The target was the small subunit of nitrite reductase (NAD(P)H).

Target sequence: MSQQWKAICKVTDIPVLGSRVVHRANQPNVAIFRNSEDKVFALLDRCPHKGGPLSQGIVFGERVACPLHNWNIQLDSGSAVAPDEGCTQKFSVKLEDGQVYLDAAELNVIMLSEAAAA

Starting minibinder: GSSSKFLAAVDKKYVEIVANRLRKMLRRDSKKEAEAMMEGFSAMMKRKAKEKGIPESETEAFLNEFKKSYIQ

Backbone model:
Amino acid sequence: MSQQWKAICKVTDIPVLGSRVVHRANQPNVAIFRNSEDKVFALLDRCPHKGGPLSQGIVFGERVACPLHNWNIQLDSGSAVAPDEGCTQKFSVKLEDGQVYLDAAELNVIMLSEAAAA
Amino acid sequence: GSSSKFLAAVDKKYVEIVANRLRKMLRRDSKKEAEAMMEGFSAMMKRKAKEKGIPESETEAFLNEFKKSYIQ
């Protein structure tokens, strides 16, 4: 079984201390973050607290603070930082020659009810 | 007033939440973490202000006053 990497954007397309949103048909968005050291991370664009769009939050170090209630989520794991709780999905990221790739299998998760209807 | 400024429209309550978080970090002697969050907050606010056509000088003035307020 081969792992397939899908080219998404260049690192320079992501705002420093910001994010870029990847839209998926019938699935939640994925947020791709870039910190001040040009490290790149990908999480489900949904805070574990109240579903806030993490892509619109405050990026600092290897964390993002949700724009709704400032819950701090670790970018490398998707886990909330104590005393905040819960987690959101992390997506695998590969960087090659300034190009950002995501794992195609992780991006192609289809809701069972829609897939079963096919 | 300033009630219609981009920064006020974003959510004054959220700005207060960020200020309180920064103050807690400083009380825990987490100065590097607080500086990093302030830098991230500044970047976010500058992007939102630019999208709304707010002059950069006004955004920088707000951020400077905000930095003063969170060290209290």

All structures and effects on binding described here were computed from a model of the interface, and none was measured.

The first candidate modified the binder through Y14F, I17Q, E39Y and R47Y, and its predicted affinity fell far below that of the starting design, which remained the current lead. On helix 2, Phe14 lacked the hydroxyl with which Tyr14 had hydrogen-bonded to the target's Asn70 and Cys66 backbone, and Gln17 no longer packed against Asn70. On helix 3, Tyr39 settled against target Leu17, but Tyr47 lost Arg47's bonds to the target's Val16 and Leu17 backbone. The missing hydrogen bonds may have outweighed the new packing.

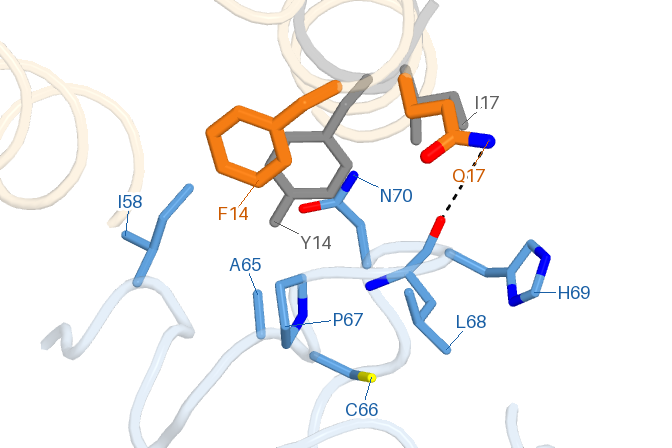
Y14F and I17Q near target Cys66, Pro67 and Asn70, with old side chains gray, new ones orange and target residues blue. Only one of the repeated predictions is pictured each time, with dashes for its possible hydrogen bonds; the discussion ignores those that don't recur across predictions.

M37Q, E39R, F41L and M44I, all on helix 3, seemed to hurt predicted binding badly. Binder Met37 had rested on target Phe60 and binder Phe41 on target Ile58, whereas Gln37 and Leu41 only grazed Ile58. Ile44 kept its packing, but the salt bridge from binder Glu33 to target Arg63 disappeared. Thinner cover over the hydrophobic Ile58 and Phe60 was a plausible cause.

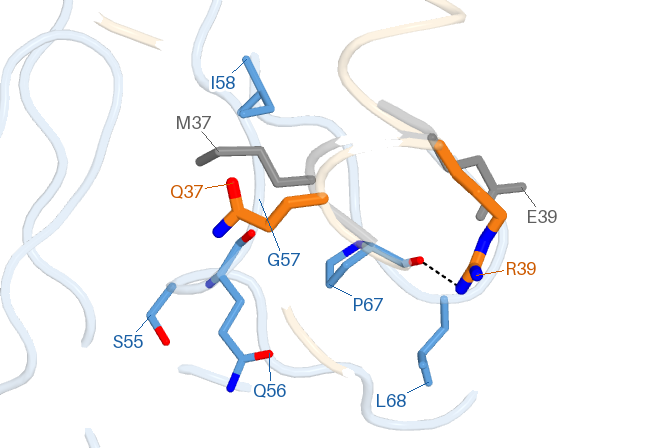
M37Q and E39R with target Gln56, Gly57 and Ile58, the old binder laid onto the new pose.

With the current lead as the baseline, E33L, A36V and M37A sharply lowered predicted affinity. The candidate could not be placed reliably on the target, so its contacts were unknown. Leucine could not replace Glu33's charge pairing with target Arg63, and alanine removed most of the Met37 side chain that had covered target Phe60.

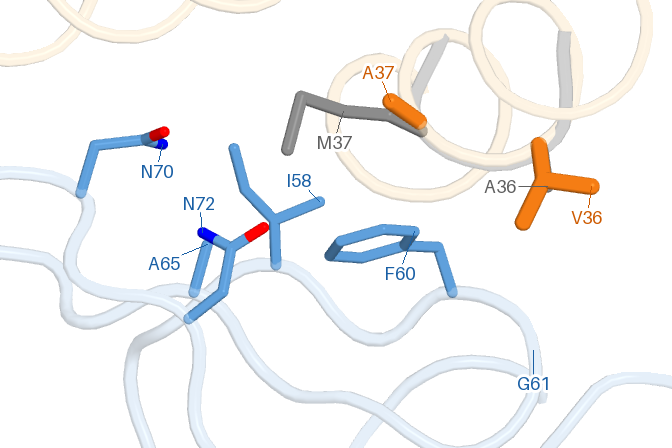
A36V and M37A near target Ile58 and Phe60, the variant laid onto the earlier design's pose.

For Y14H, E33M, A36V and G40M, the computed call was binding much weakened relative to the current lead. No dependable pose emerged. Binder Gly40 had lain close to target Leu17, Ile58 and Val59, where a methionine may not have fitted, although the candidate also gave up Tyr14 and the Glu33 salt bridge.

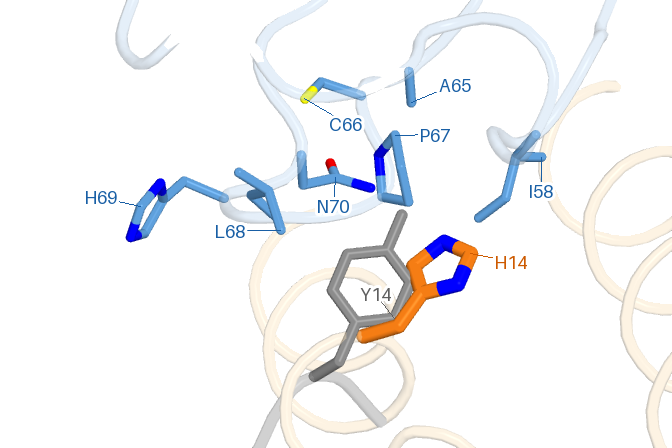
Y14H near target Cys66, Pro67 and Asn70, the variant laid onto the earlier design's pose.

Next to the current lead, the E39T, F41T and A43L variant was predicted to bind far worse, and its position on the target was uncertain. Threonine offered much less hydrophobic surface than Phe41 had presented to target Ile58, while leucine added bulk where the small Ala43 had met target Leu17. Either could have disturbed the fit of helix 3.

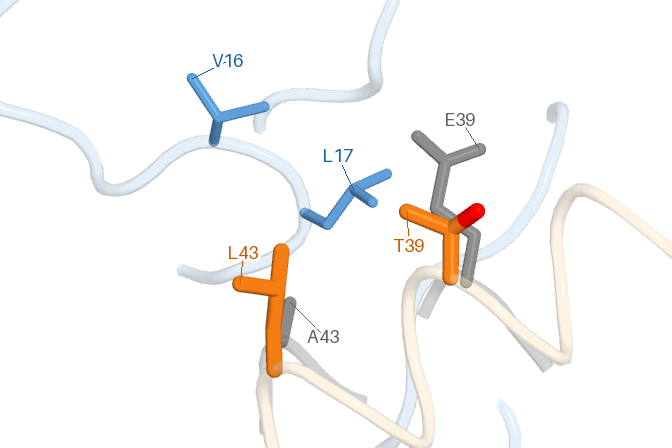
A43L and E39T beside target Val16 and Leu17.

The binder bearing R21H, M25L, A36L and M44N was expected to stick less well than the current lead. His21 kept a hydrogen bond to target Asn70 but lost Arg21's bond to its backbone, and Leu36 only brushed target Phe60, where Ala36 had packed. Asn44 gained bonds to the backbone of target Gln56 and Gly57, while binder Tyr14 lost its hydrogen bonds. The gains along helix 3 apparently did not repay the losses along helix 2.

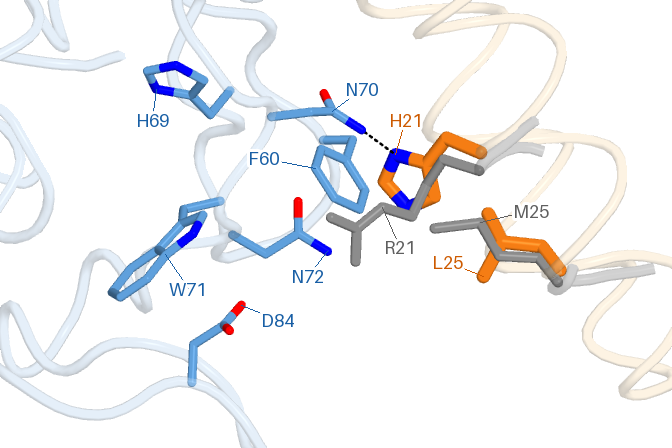
R21H and M25L near target Phe60, Asn70 and Asn72.

Y14W, M37D and R47D modified the binder next, and its computed affinity fell steeply, with no trustworthy pose. The aspartates put negative charge where Met37 had met the nonpolar target Phe60 and where Arg47 had donated hydrogen bonds to the target backbone. Aspartate was probably ill suited to both jobs, and the effect of the larger Trp14 could not be separated.

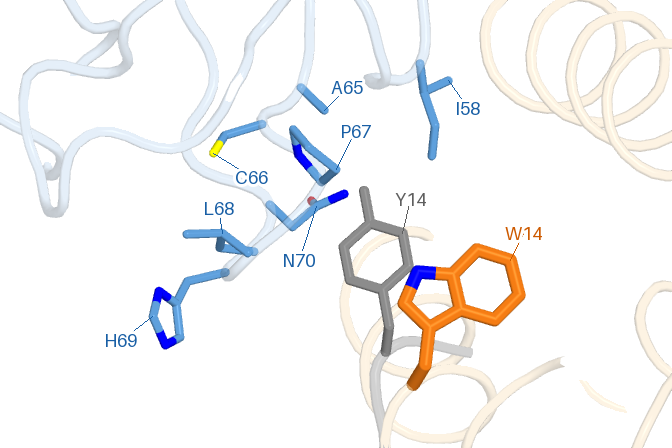
Y14W near target Ile58, Pro67 and Asn70, the variant laid onto the earlier design's pose.

I17P, V18A, E39D and F41Y appeared very harmful to modelled binding. Binder Ile17 and Val18 had leaned on target Asn70 and Ile58 respectively, and neither replacement held a lasting contact. Nearby Tyr14 also lost part of its hold, though Tyr41 still reached target Ile58. Proline, lacking a backbone NH, may have distorted helix 2.

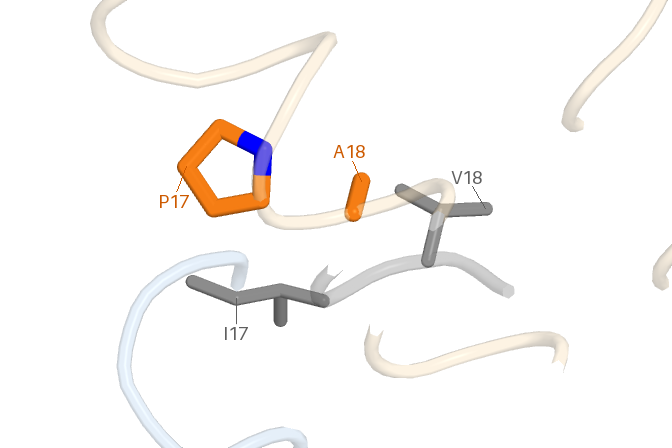
I17P and V18A, the old binder laid onto the new pose, with no target residue close enough to draw.

Against the current lead, I17V, V18L and R47K greatly lowered predicted affinity, and the binder's placement was unresolved. Although chemically conservative, the mutations reshaped the side chains facing target Asn70 and Ile58. Lysine also kept Arg47's charge without its branched guanidinium group, which may have been needed to bridge the backbone of target Val16 and Leu17.

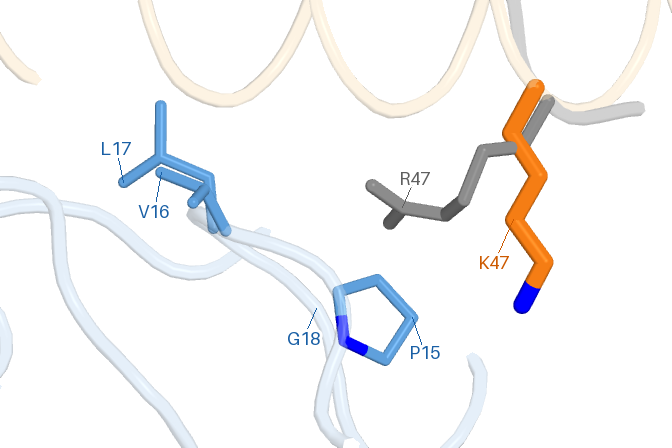
R47K beside target Pro15, Val16 and Leu17.

The computed verdict on Y14N, E33A, A36L and M37N was much weaker binding than the current lead's. There was no reliable complex to inspect. Short, polar asparagines replaced Tyr14, which had spanned target Ile58, Pro67 and their neighbours, and Met37, which had covered target Phe60, so both helices probably lost packing.

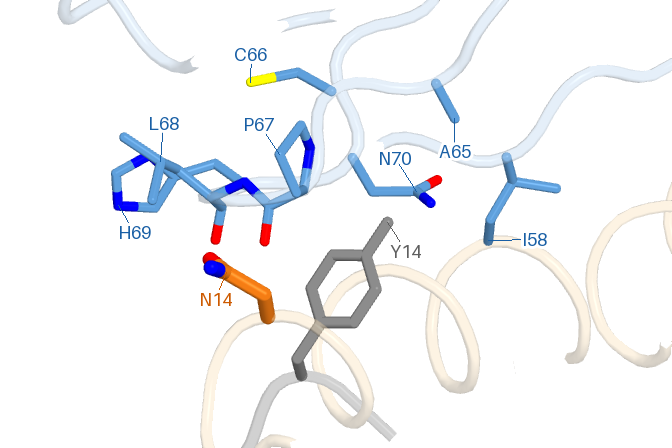
Y14N near target Ile58, Pro67 and Leu68, the variant laid onto the earlier design's pose.

Compared with the current lead, the E33Q, F41L and R47A variant bound far worse in the prediction. Leu41 preserved the packing against target Ile58. Neutral Gln33, however, lost the salt bridge to target Arg63, and Ala47 made none of arginine's contacts with target Pro15, Val16 and Leu17. Those losses at either end of the helix 3 contact surface were the likeliest explanation.

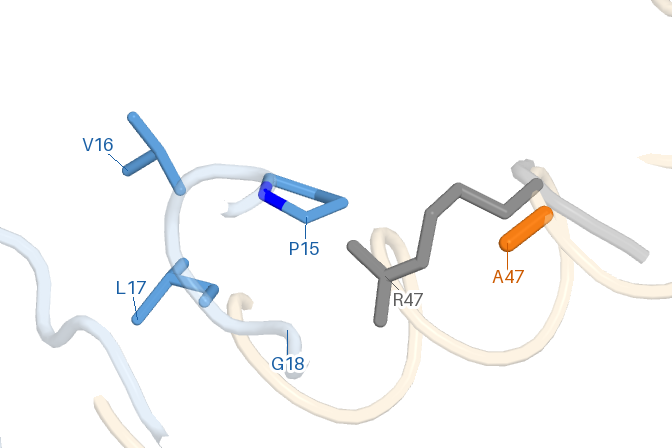
R47A beside target Pro15, Val16 and Leu17.

A binder carrying R21Q, F41L and A43M was predicted to hold the target more weakly than the current lead. Leu41 and Met43 still met target Ile58 and Leu17 respectively. Gln21 bonded to target Asn70 but, unlike Arg21, not to its backbone, and binder Tyr14 lost its bond to target Cys66 and its packing against Leu68. The contacts therefore pointed to a looser helix 2.

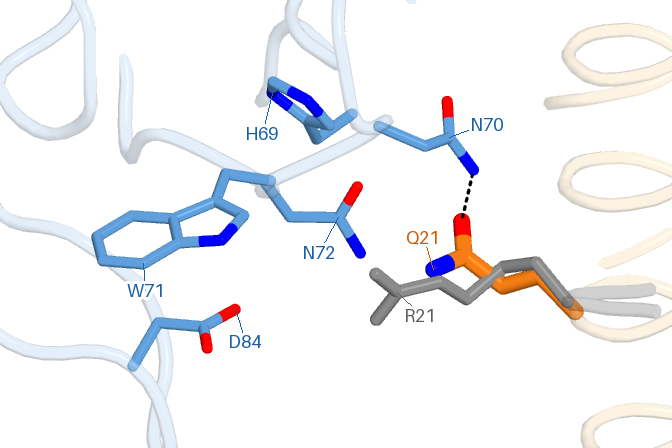
R21Q near target Asn70 and Asn72.

With Y14N, M44L and R47Y introduced, the binder's predicted affinity dropped a long way. Asn14 merely skimmed target Pro67 in place of tyrosine's broad contact, and Leu44 touched target Ile58 more lightly than Met44 had. Tyr47 lay against target Pro15 without arginine's backbone hydrogen bonds, suggesting that packing alone was an incomplete substitute there.

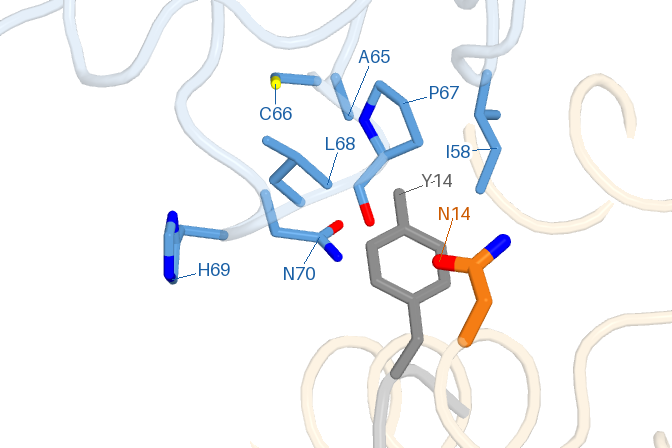
Y14N near target Cys66, Pro67 and Asn70.

M25N, E33P, A36I and E39D seemed, by computation, to damage binding severely. Ile36 kept Ala36's contact with target Phe60, but Asn25 lost methionine's light touch on that ring, and Pro33 gave up the salt bridge to target Arg63. Binder Tyr14 also lost its hydrogen bonds, hinting that the disturbance spread along the interface.

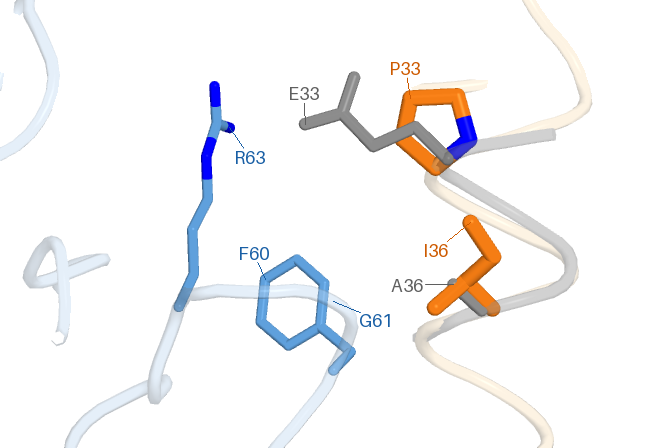
A36I and E33P near target Phe60, Gly61 and Arg63.

Taking the current lead as the baseline, R21N, E33M, M37F and M44L raised predicted affinity, and this candidate became the current lead. Asn21 kept Arg21's hydrogen bonding to target Asn70 and its backbone, packed against it, and added a bond to target Asn72. Met33 traded the salt bridge for packing against target Phe60, joined by binder Met25, while Phe37 covered target Ile58 as well as Phe60. Leu44 made only light contact, and Tyr14 lost much of its reach. Fuller burial of the hydrophobic patch and good pairing between asparagines probably outweighed those losses, though no mutation was tested alone.

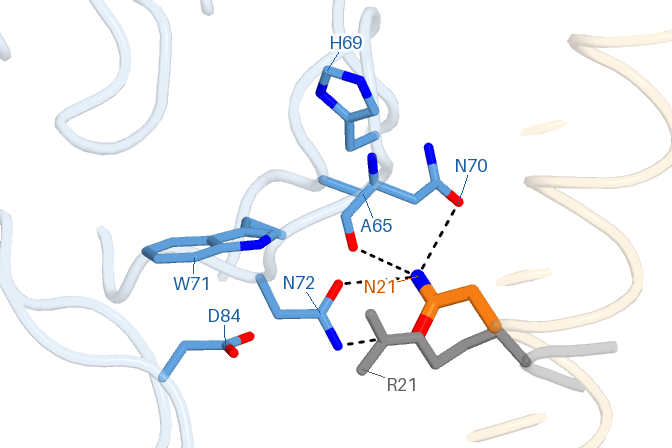
R21N near target Asn70, Trp71 and Asn72.

For I17V, D29P and A43R, the prediction was binding greatly weakened relative to the new lead, with no credible pose. Valine shortened binder Ile17, which had rested on target His69 and Asn70, and proline constrained a binder loop. Arg43 put a long, charged side chain where alanine had met target Leu17. Any of these might have contributed.

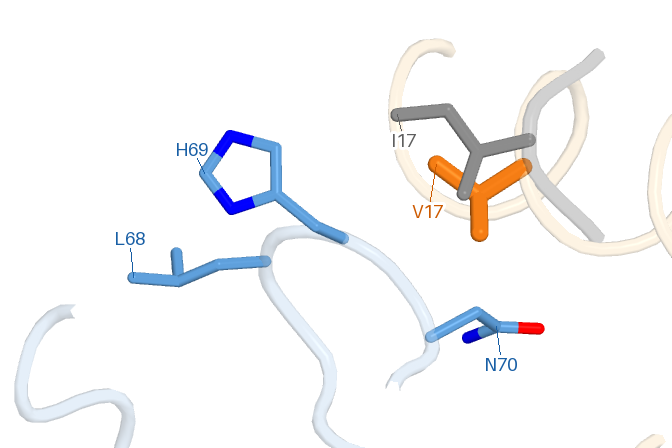
I17V near target Leu68, His69 and Asn70, the variant laid onto the earlier design's pose.

Beside the current lead, the Y14M, F37A, E39R and R47L variant was computed to bind much worse, and it sat differently on the target. Met14 lost tyrosine's contact with target Pro67, and Ala37 reached target Phe60 but no longer Ile58. Leu47 still met target Pro15, but its side chain could not hydrogen-bond. Weakening several anchors at once probably let the binder slide.

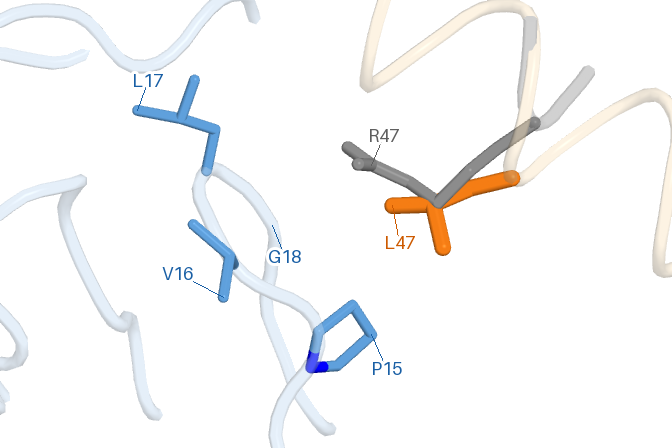
R47L beside target Pro15, Val16 and Leu17.

The binder with N21M, R28K and D29F was expected to stick worse than the current lead. Met21 stayed against target Asn70 but lost asparagine's hydrogen bonds to it and to Asn72. Binder Arg28 and Asp29 had made only glancing contacts, which their replacements did not keep, so the lost polar bonds at position 21 were the more likely cause.

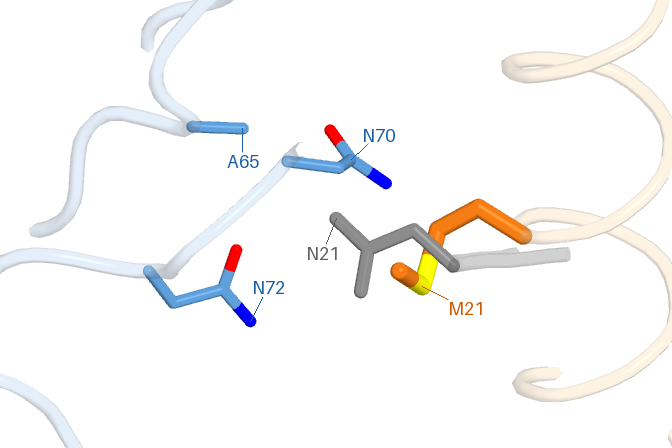
N21M near target Ala65, Asn70 and Asn72.

Through I17D, E39K and K46Y the binder was modified again, and its predicted affinity rose, making this candidate the current lead. Ile17 had packed against target His69 and Asn70, and Glu39 against target Leu17, whereas Asp17 and Lys39 only brushed those residues. Binder position 46 had no lasting contact before or after. The contacts did not explain the gain.

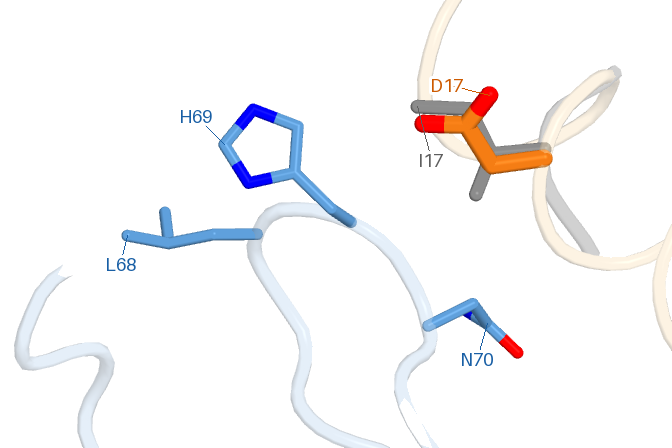
I17D near target Leu68, His69 and Asn70.

That candidate was the best overall, with a confidently modelled interface and better predicted binding than the start. It carried R21N, E33M, M37F and M44L together with I17D, E39K and K46Y.

Final sequence: GSSSKFLAAVDKKYVEDVANNLRKMLRRDSKKMAEAFMKGFSALMYRKAKEKGIPESETEAFLNEFKKSYIQ

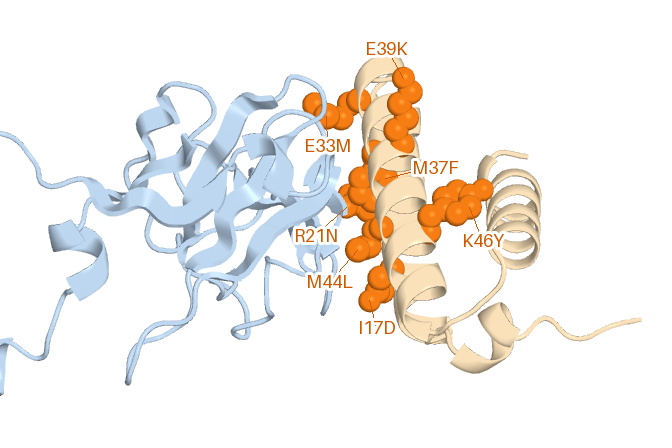
The whole final complex, with the target pale blue, the binder pale orange and side chains that differ from the start as orange spheres.

The predictions favored hydrophobic cover over the target's strand residues Ile58 and Phe60. Binder Val18, Phe41 and Leu44 lay on Ile58, Met25 and Met33 lay on Phe60, and the aromatic Phe37 spanned both. With that cover in place, the salt bridge to target Arg63 was dispensable.

Around this patch, they favored a short amide at binder position 21 to bond with target Asn70 and Asn72, tyrosine at 14 against target Pro67, and a small alanine at 43 against target Leu17. Arginine at 47 rested on target Pro15 and bonded to the backbone of Val16 and Leu17.

Because mutations always came in groups, the lessons on what to avoid were inferences. Every candidate that replaced binder Tyr14 or Arg47 was predicted to bind far worse. The predictions also disfavored candidates with small or polar residues at binder position 37, larger residues at 36 or 43, replacements for Val18 or Phe41, or proline in either contacting helix.